User: Which surface of this actinomycete thioredoxin family protein does the binder, a 73-residue minibinder, cover?

Target: MDVELLVIAECPHTAAALELLRQALAELGVPGQPVRTTIITDDARARERDFPGSPTFLIDGVDPFGQPSQPAALACRLYDTPAGRRPIPDATRLRDALSAARRAHR

Starting binder: MKEYRLVITKLEEKGKYYWVEVTIKVDGDRYIYNRGVSKEEYERLKKFKGQEFIITEDISVDEAFELFLKLLQ

A model of the two together, with the target as the first chain:
């Protein structure tokens, strides 16, 4: 399984996003799964990665929160969660996406 | 050949887990890896915090990260 976190430089939500991933991986019994954080530094990099804003989570190269026609942006991103619009995604949905990816690698 | 510069930039005990952060620079790009490790590995890695290592190999950044931690065991 490949787990990547995409952020802009100085993203104020990087620590919270990383903690969300660490907690989910620990709960799934795989704290040893590496998380790679990639800094998106310019608009060309953002377009190359189809980066919809910071932070973005990629699991096996797929954004589990991605929507069709979402434009690339060198900017902050908002997520729809049960608690409203937030700068990081719902923890249960992220964990479920990681769990599904683990099962696919069996 | 690629020249990887690797540094353990953070070690953190949180809950019952031991977390290691490695920053890797290669070809003008920067990558930050985080993973959980055993307590024994954590204690061995602590003494290398902040120390820069250079690995020159024709491998991926993911492979460089894994090789780096393996070499410090």
């Amino acid at each position: 399984m490949d787990v990547e976190l995409l952020v802009i430089a100085e993203c104020p939500h990087t620590a919270a996003a990383l903690e969300l991933l660490r907690q989910a991986l620990a709960e799934l019994g795989v704290p040893g799964q590496p998380v790679r954080t990639t800094i998106i530094t310019d608009d060309a990099r953002a377009r190359e990665r189809d980066f919809p804003g910071s932070p973005t989570f990629l699991i096996d190269g797929v954004d589990p929160f991605g929507q069709p026609s979402q434009p690339a942006a060198l900017a902050c991103r908002l997520y729809d969660t049960p608690a409203g619009r937030r700068p990081i995604p719902d923890a249960t949905r992220l964990r479920d996406a990681l769990s599904a990816a683990r099962r696919a690698h069996r | 050949m690629k020249e990887y510069r690797l540094v353990i930039t953070k070690l953190e005990e949180k809950g019952k887990y031991y977390w290691v952060e490695v920053t890797i620079k290669v070809d003008g790009d920067r990558y930050i890896y985080n993973r959980g490790v055993s307590k024994e590995e954590y204690e061995r890695l602590k003494k290398f915090k902040g120390q820069e290592f250079i690995i020159t190999e024709d491998i991926s950044v993911d492979e460089a990260f894994e090789l780096f931690l393996k070499l410090l065991q």

Model: It covers an exposed target strand around V35 to T37, the preceding loop from P31 to P34, and a helix face bearing L18, E19, R22 and A26. The binder's third strand pairs with that target strand, backbone to backbone. All structures and outcomes here are computed, not measured.

User: The first step is W19Q/G36W. Binder W19 rests on target R22 and P31, and G36 bonds to the P31 backbone. Is this predicted to strengthen or weaken binding?

Model: Predicted to weaken it. W36 reaches target L18, R22 and V35, but Q19 only grazes L18, and the backbone bond and salt bridges to target E19 and R22 disappear. The added bulk may displace the binder.

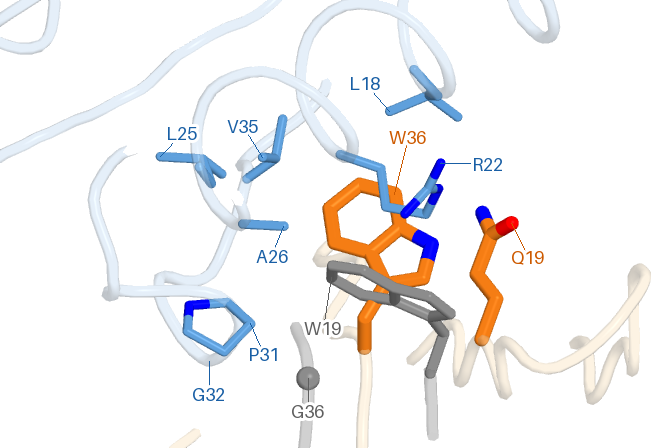
G36W/W19Q near target L18, R22, P31 and V35, with old side chains gray, new ones orange and target residues blue. Only one of the repeated predictions is pictured each time, with dashes for its possible hydrogen bonds; the description keeps to bonds found in a majority of the models.

User: Binder R30, on the third strand, brushes target T37 and I39. Does R30T strengthen the hold?

Model: Yes, greatly, in the prediction. T30 packs against target I39 and forms a backbone hydrogen bond with it. Threonine suits strands and probably helps extend the pairing. This becomes the parent, the design that further mutations build on.

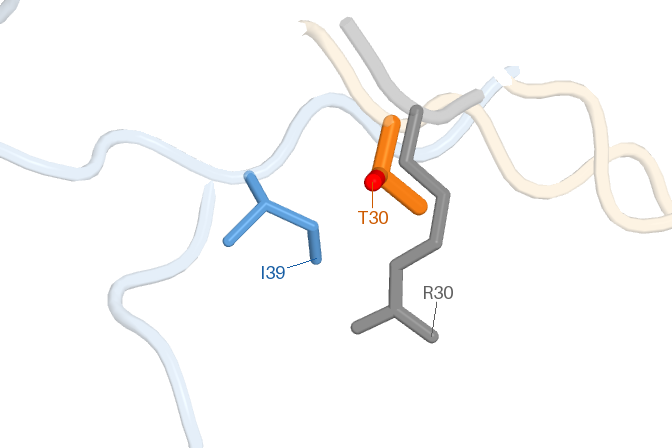
R30T beside target I39.

User: Binder Y17 covers target A26 and P31, W19 covers R22 and P31, Y31 meets R36 and T38, and D62 pairs with R36. Is Y17A/W19F/Y31Q/D62N expected to enhance or reduce affinity?

Model: Expected to reduce it sharply. The pose changes and none of the new residues keeps a steady contact, so blame cannot be assigned. The parent stays.

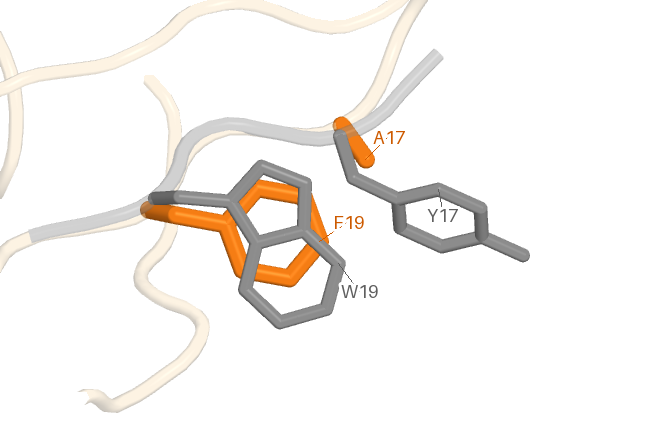
W19F/Y17A, with the old binder laid onto the new pose.

User: Y17E/W19F changes only the binder's rings over target R22, A26 and P31. Stronger or weaker?

Model: Much weaker, by prediction. The pose shifts and both positions lose their hold. Glutamate is probably a poor cover for nonpolar alanine and proline, though W19F may contribute.

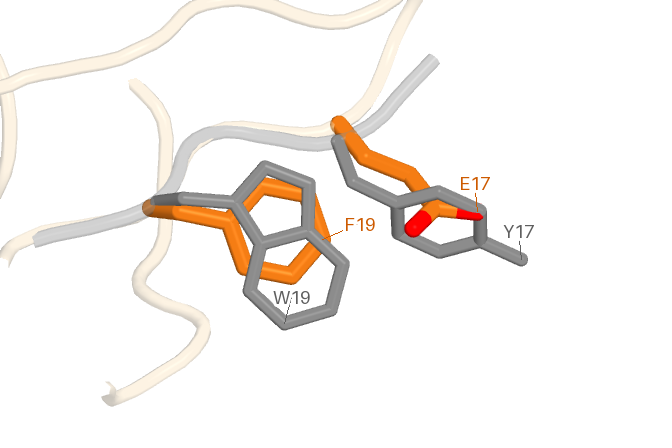
W19F/Y17E, with the old binder overlaid on the new pose.

User: Binder D27, in a loop, has no steady contact, and R35 hydrogen-bonds to the target's G32 backbone. Does D27E/R35M make a weaker binder?

Model: No, a stronger one is predicted, and both mutations carry forward. M35 lies against target G32 and P34, while E27 just reaches R45. Methionine plausibly suits that uncharged loop, but neither mutation is tested alone.

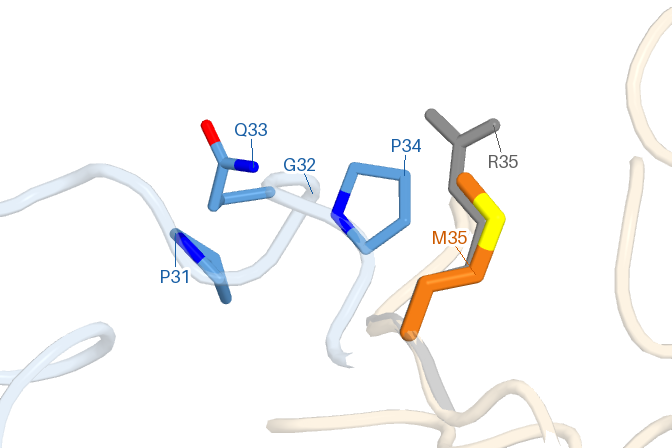
R35M against the target loop from P31 to P34.

User: Binder D29 forms a salt bridge with target R45. Is D29E predicted to strengthen or weaken binding?

Model: To weaken it. The bridge survives, but binder T30 loses its bond and packing with target I39. The longer side chain probably nudges this end of the strand away.

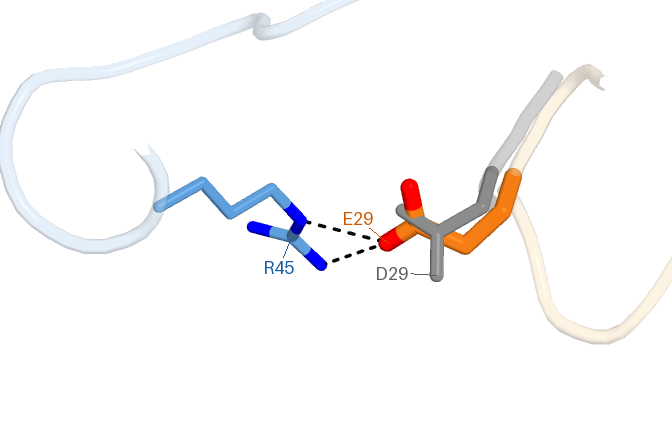
D29E beside target R45.

User: Binder Y33 lies against target R36. Does Y33F tighten the hold?

Model: No, predicted binding stays roughly level, and the parent stands. F33 makes the same contact, so the hydroxyl seems dispensable.

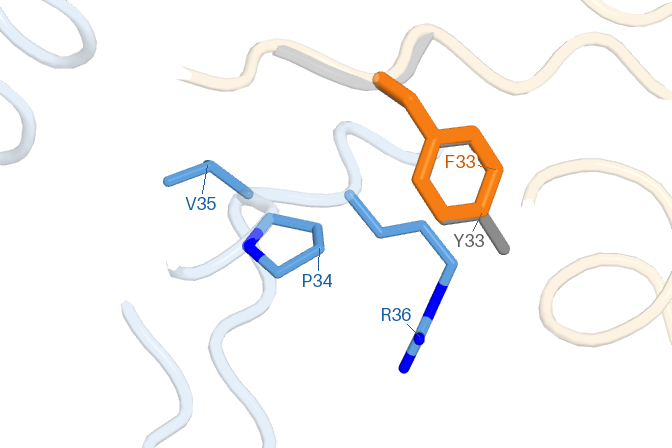
Y33F near target P34, V35 and R36.

User: Binder I32 pairs with the backbone of target T37, and F65, in the second helix, touches target P34. Is I32T/F65L expected to enhance or reduce affinity?

Model: Expected to reduce it greatly. Both contacts persist, but binder T30 loses its backbone bond to target I39. A polar residue at 32 or a smaller one at 65 may support the strand less well.

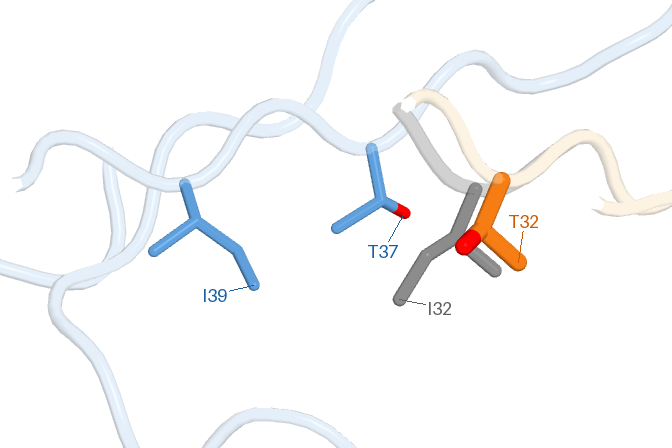
I32T near target T37 and I39.

User: Binder E12 and K14, on the first strand, form salt bridges with target R22 and E19, while T30 and G36 bond to target I39 and P31. With E12R/K14Q/T30D/G36D, stronger or weaker?

Model: Far weaker, as modelled, with no reliable pose to read contacts from. Removing both charge pairs and putting aspartate, a poor strand former, at both ends of the pairing could each hurt.

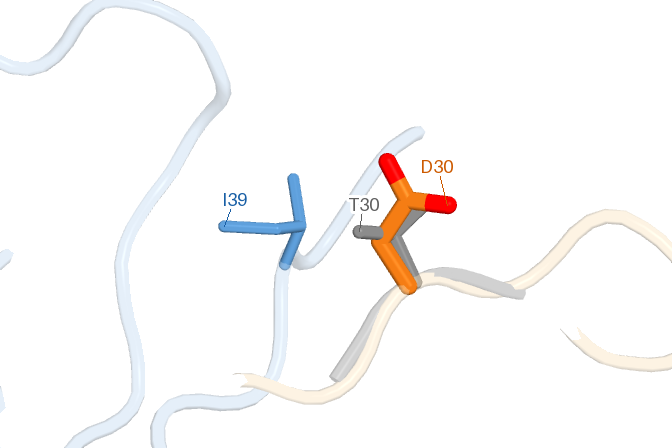
T30D near target I39, with the variant laid onto the parent's pose.

User: Binder Y17 covers target A26 and P31, M35 meets G32 and P34, G36 bonds to P31, and D62 pairs with R36. Does Y17H/M35L/G36W/D62H weaken binding?

Model: Yes, a large loss is predicted. H17 loses contact, L35 keeps only target P34, and H62 skims R36. W36 sits on target R22, A26 and P31, while binder W19 leaves P31, which suggests crowding.

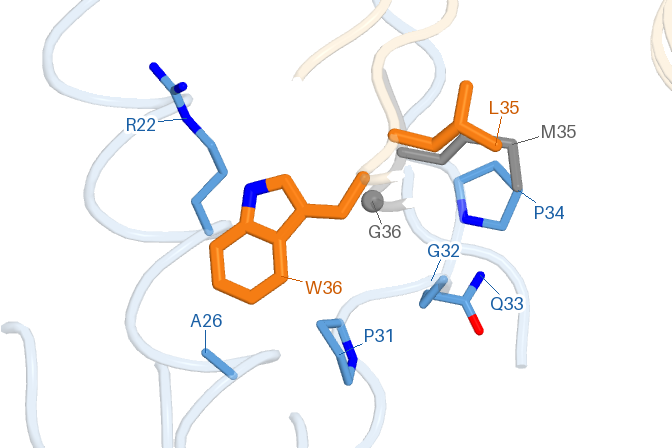
G36W/M35L near target R22, A26, P31 and P34.

User: Binder K14 and D29 pair with target E19 and R45, T30 holds I39, and F65 touches P34. Is K14E/D29P/T30S/F65M predicted to strengthen or weaken binding?

Model: To weaken it greatly. M65 keeps its contact, but E14 faces a like charge in target E19, P29 loses R45, and S30 only brushes I39. Repulsion and a frayed strand are likely causes.

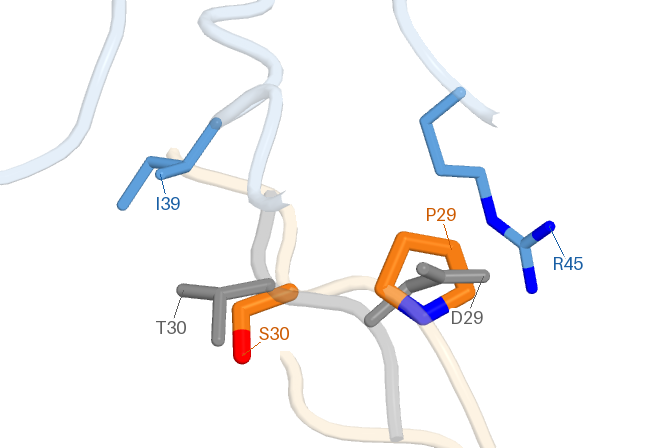
T30S/D29P near target I39 and R45.

User: Binder E12 and D62 pair with target R22 and R36, E27 grazes R45, and N34 touches L18 and bonds to V35. Does E12S/E27V/N34Y/D62N strengthen the hold?

Model: No, predicted binding falls steeply. Y34 keeps the backbone bond and moves onto target R22, S12 and V27 make no steady contact, and N62 hydrogen-bonds to target R36. Removing three acids near target arginines may be the cost.

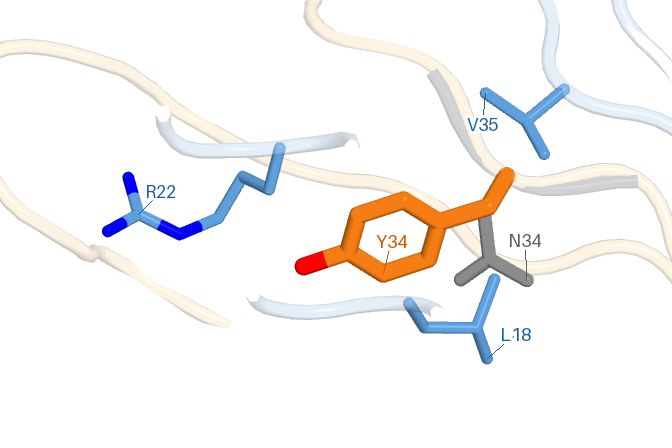
N34Y near target L18, R22 and V35.

User: Y17E/W19R replaces the binder's rings over target R22, A26 and P31 with charges. Is it expected to enhance or reduce affinity?

Model: Expected to reduce it severely, and no dependable pose emerges. Charges probably suit this patch poorly, and binder R19 could repel target R22.

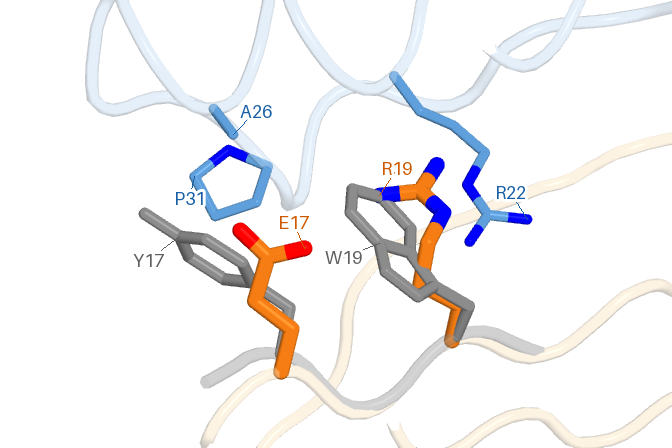
Y17E/W19R near target R22, A26 and P31, with the variant laid onto the parent's pose.

User: Binder I32 bonds to the backbone of target T37. With I32V, stronger or weaker?

Model: Neither; the prediction is about equal, so I32 stays. Valine keeps the bond, probably because it is also nonpolar and comfortable in strands.

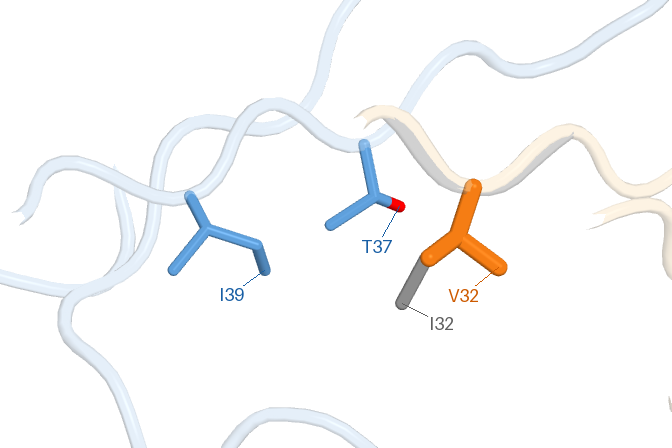
I32V near target T37 and I39.

User: Binder K14 pairs with target E19, I32 bonds to T37, and M35 and F65 both touch P34. Does K14R/I32L/M35F/F65Y weaken binding?

Model: No, predicted binding is essentially unchanged, as is the parent. R14 keeps the bridge but nears target R22, L32 adds packing on T37, and F35 and Y65 touch P34. Each mutation preserves charge or hydrophobic bulk, which may explain the tolerance.

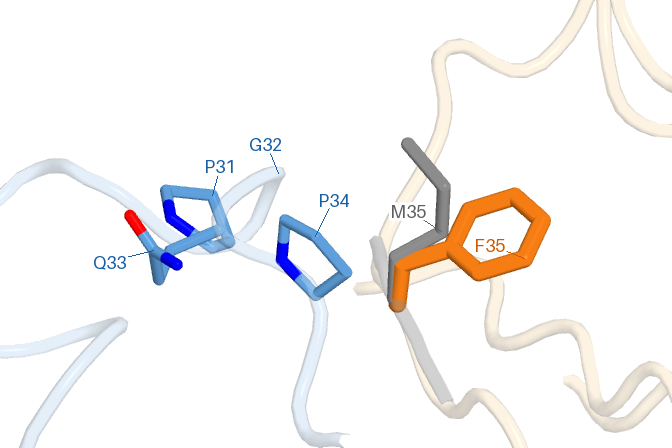
M35F beside the target loop from P31 to P34.

User: Binder W19 covers target R22 and P31, Y33 meets R36, N34 touches L18 and bonds to V35, and T56, on the fourth strand, has no steady contact. Is W19Y/Y33F/N34L/T56I predicted to strengthen or weaken binding?

Model: To strengthen it, making this the parent. Y19 hydrogen-bonds to target R22, and binder Y19, L34 and K14 all pack against that arginine, although E12 loses its bridge to it. F33 keeps its contact and I56 has none. Enclosing R22 may explain the gain, but no single mutation can take credit.

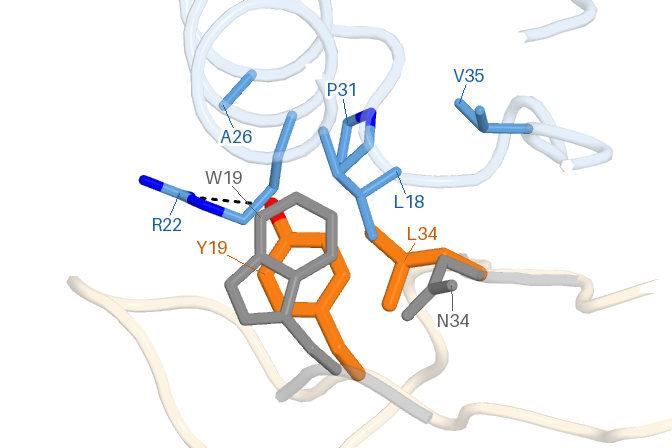
N34L/W19Y near target L18, R22, P31 and V35.

User: Binder L34 touches target R22 and bonds to V35. Does L34F strengthen the hold?

Model: No, modelled binding stays about level, so L34 remains. The ring also reaches target L18, but that contact brings no evident benefit.

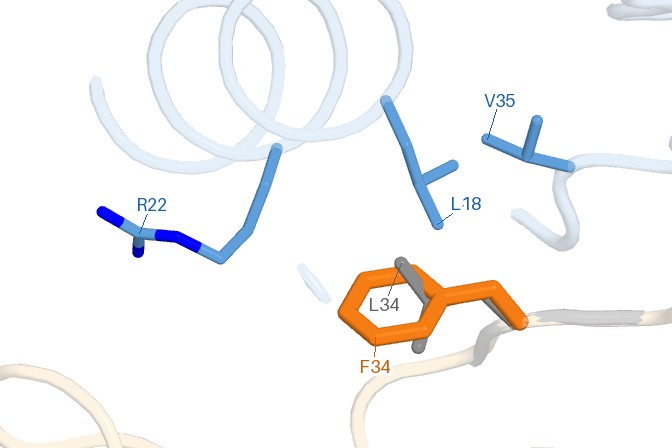
L34F near target L18, R22 and V35.

User: Binder Y17 covers target A26 and P31, Y19 and T30 hold R22 and I39, and F65 touches P34. Is Y17K/Y19D/T30G/F65L expected to enhance or reduce affinity?

Model: Expected to reduce it drastically, with no trustworthy pose. Losing three rings and putting flexible glycine in the pairing strand probably removes too much support.

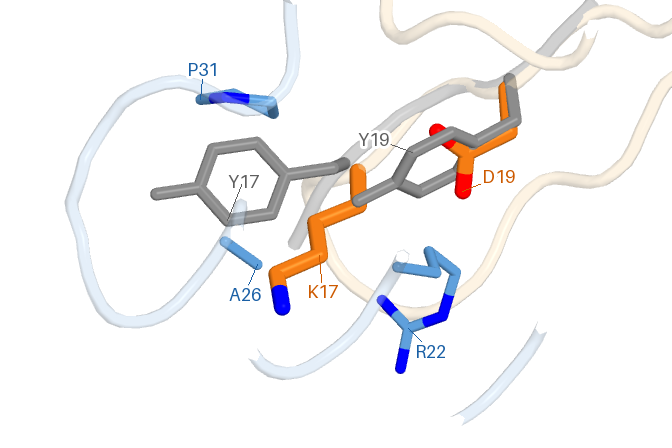
Y17K/Y19D near target R22, A26 and P31, with the variant laid onto the parent's pose.

User: Binder F33 lies against target R36, while binder Y4, E41 and F48 have no steady target contact. With Y4F/F33Y/E41A/F48Y, stronger or weaker?

Model: Neither; predicted binding is about equal, and the parent stays. Y33 keeps the contact and the others make none, so the interface seems little affected.

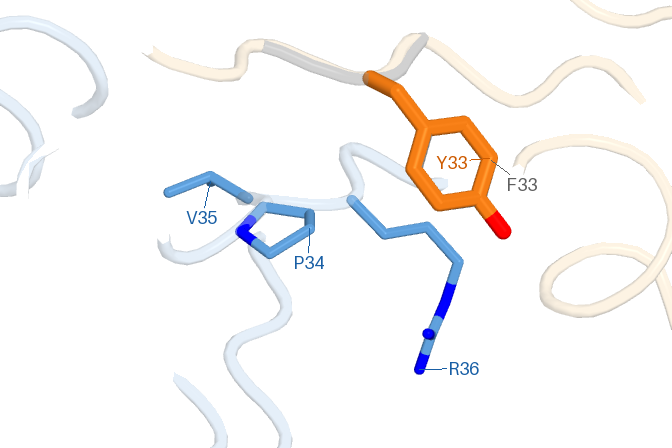
F33Y near target P34, V35 and R36.

User: Which design is best overall, and what does this target want?

Model: The best carries W19Y/D27E/R30T/Y33F/N34L/R35M/T56I. It has a confidently modelled interface and is predicted to bind far better than the start.

Final binder: MKEYRLVITKLEEKGKYYYVEVTIKVEGDTYIFLMGVSKEEYERLKKFKGQEFIIIEDISVDEAFELFLKLLQ

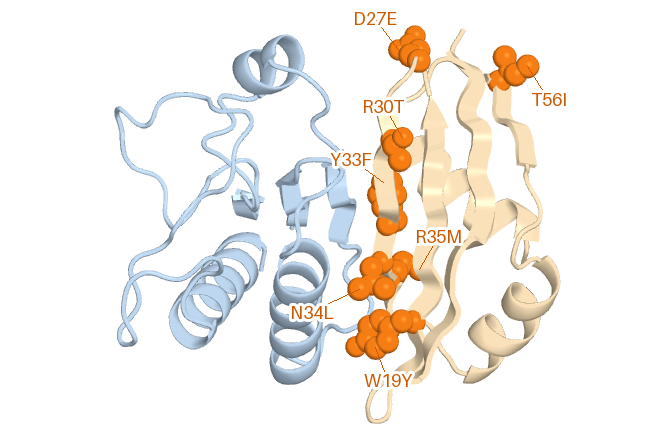
The final complex, target pale blue and binder pale orange, with side chains that differ from the start as orange spheres.

The predictions favor binder positions 30 to 36 pairing with the target backbone from I39 to P31. Threonine at 30 gives the clearest single gain. That strand suits a nonpolar residue at 32, leucine or phenylalanine at 34, methionine or phenylalanine at 35, and glycine at 36.

They also favor binder rings: tyrosine at 17 over target A26 and P31, tyrosine at 19 against R22, aromatics at 31 and 33 along R36, and another at 65 on P34. Charges belong around these, with a positive residue at binder 14 for target E19 and aspartates at 29 and 62 for target R45 and R36.

They disfavor lengthening binder D29 and, judging only from combined mutations, charges at 17 or 19, tryptophan at 36, and changes that loosen the backbone bond to target I39.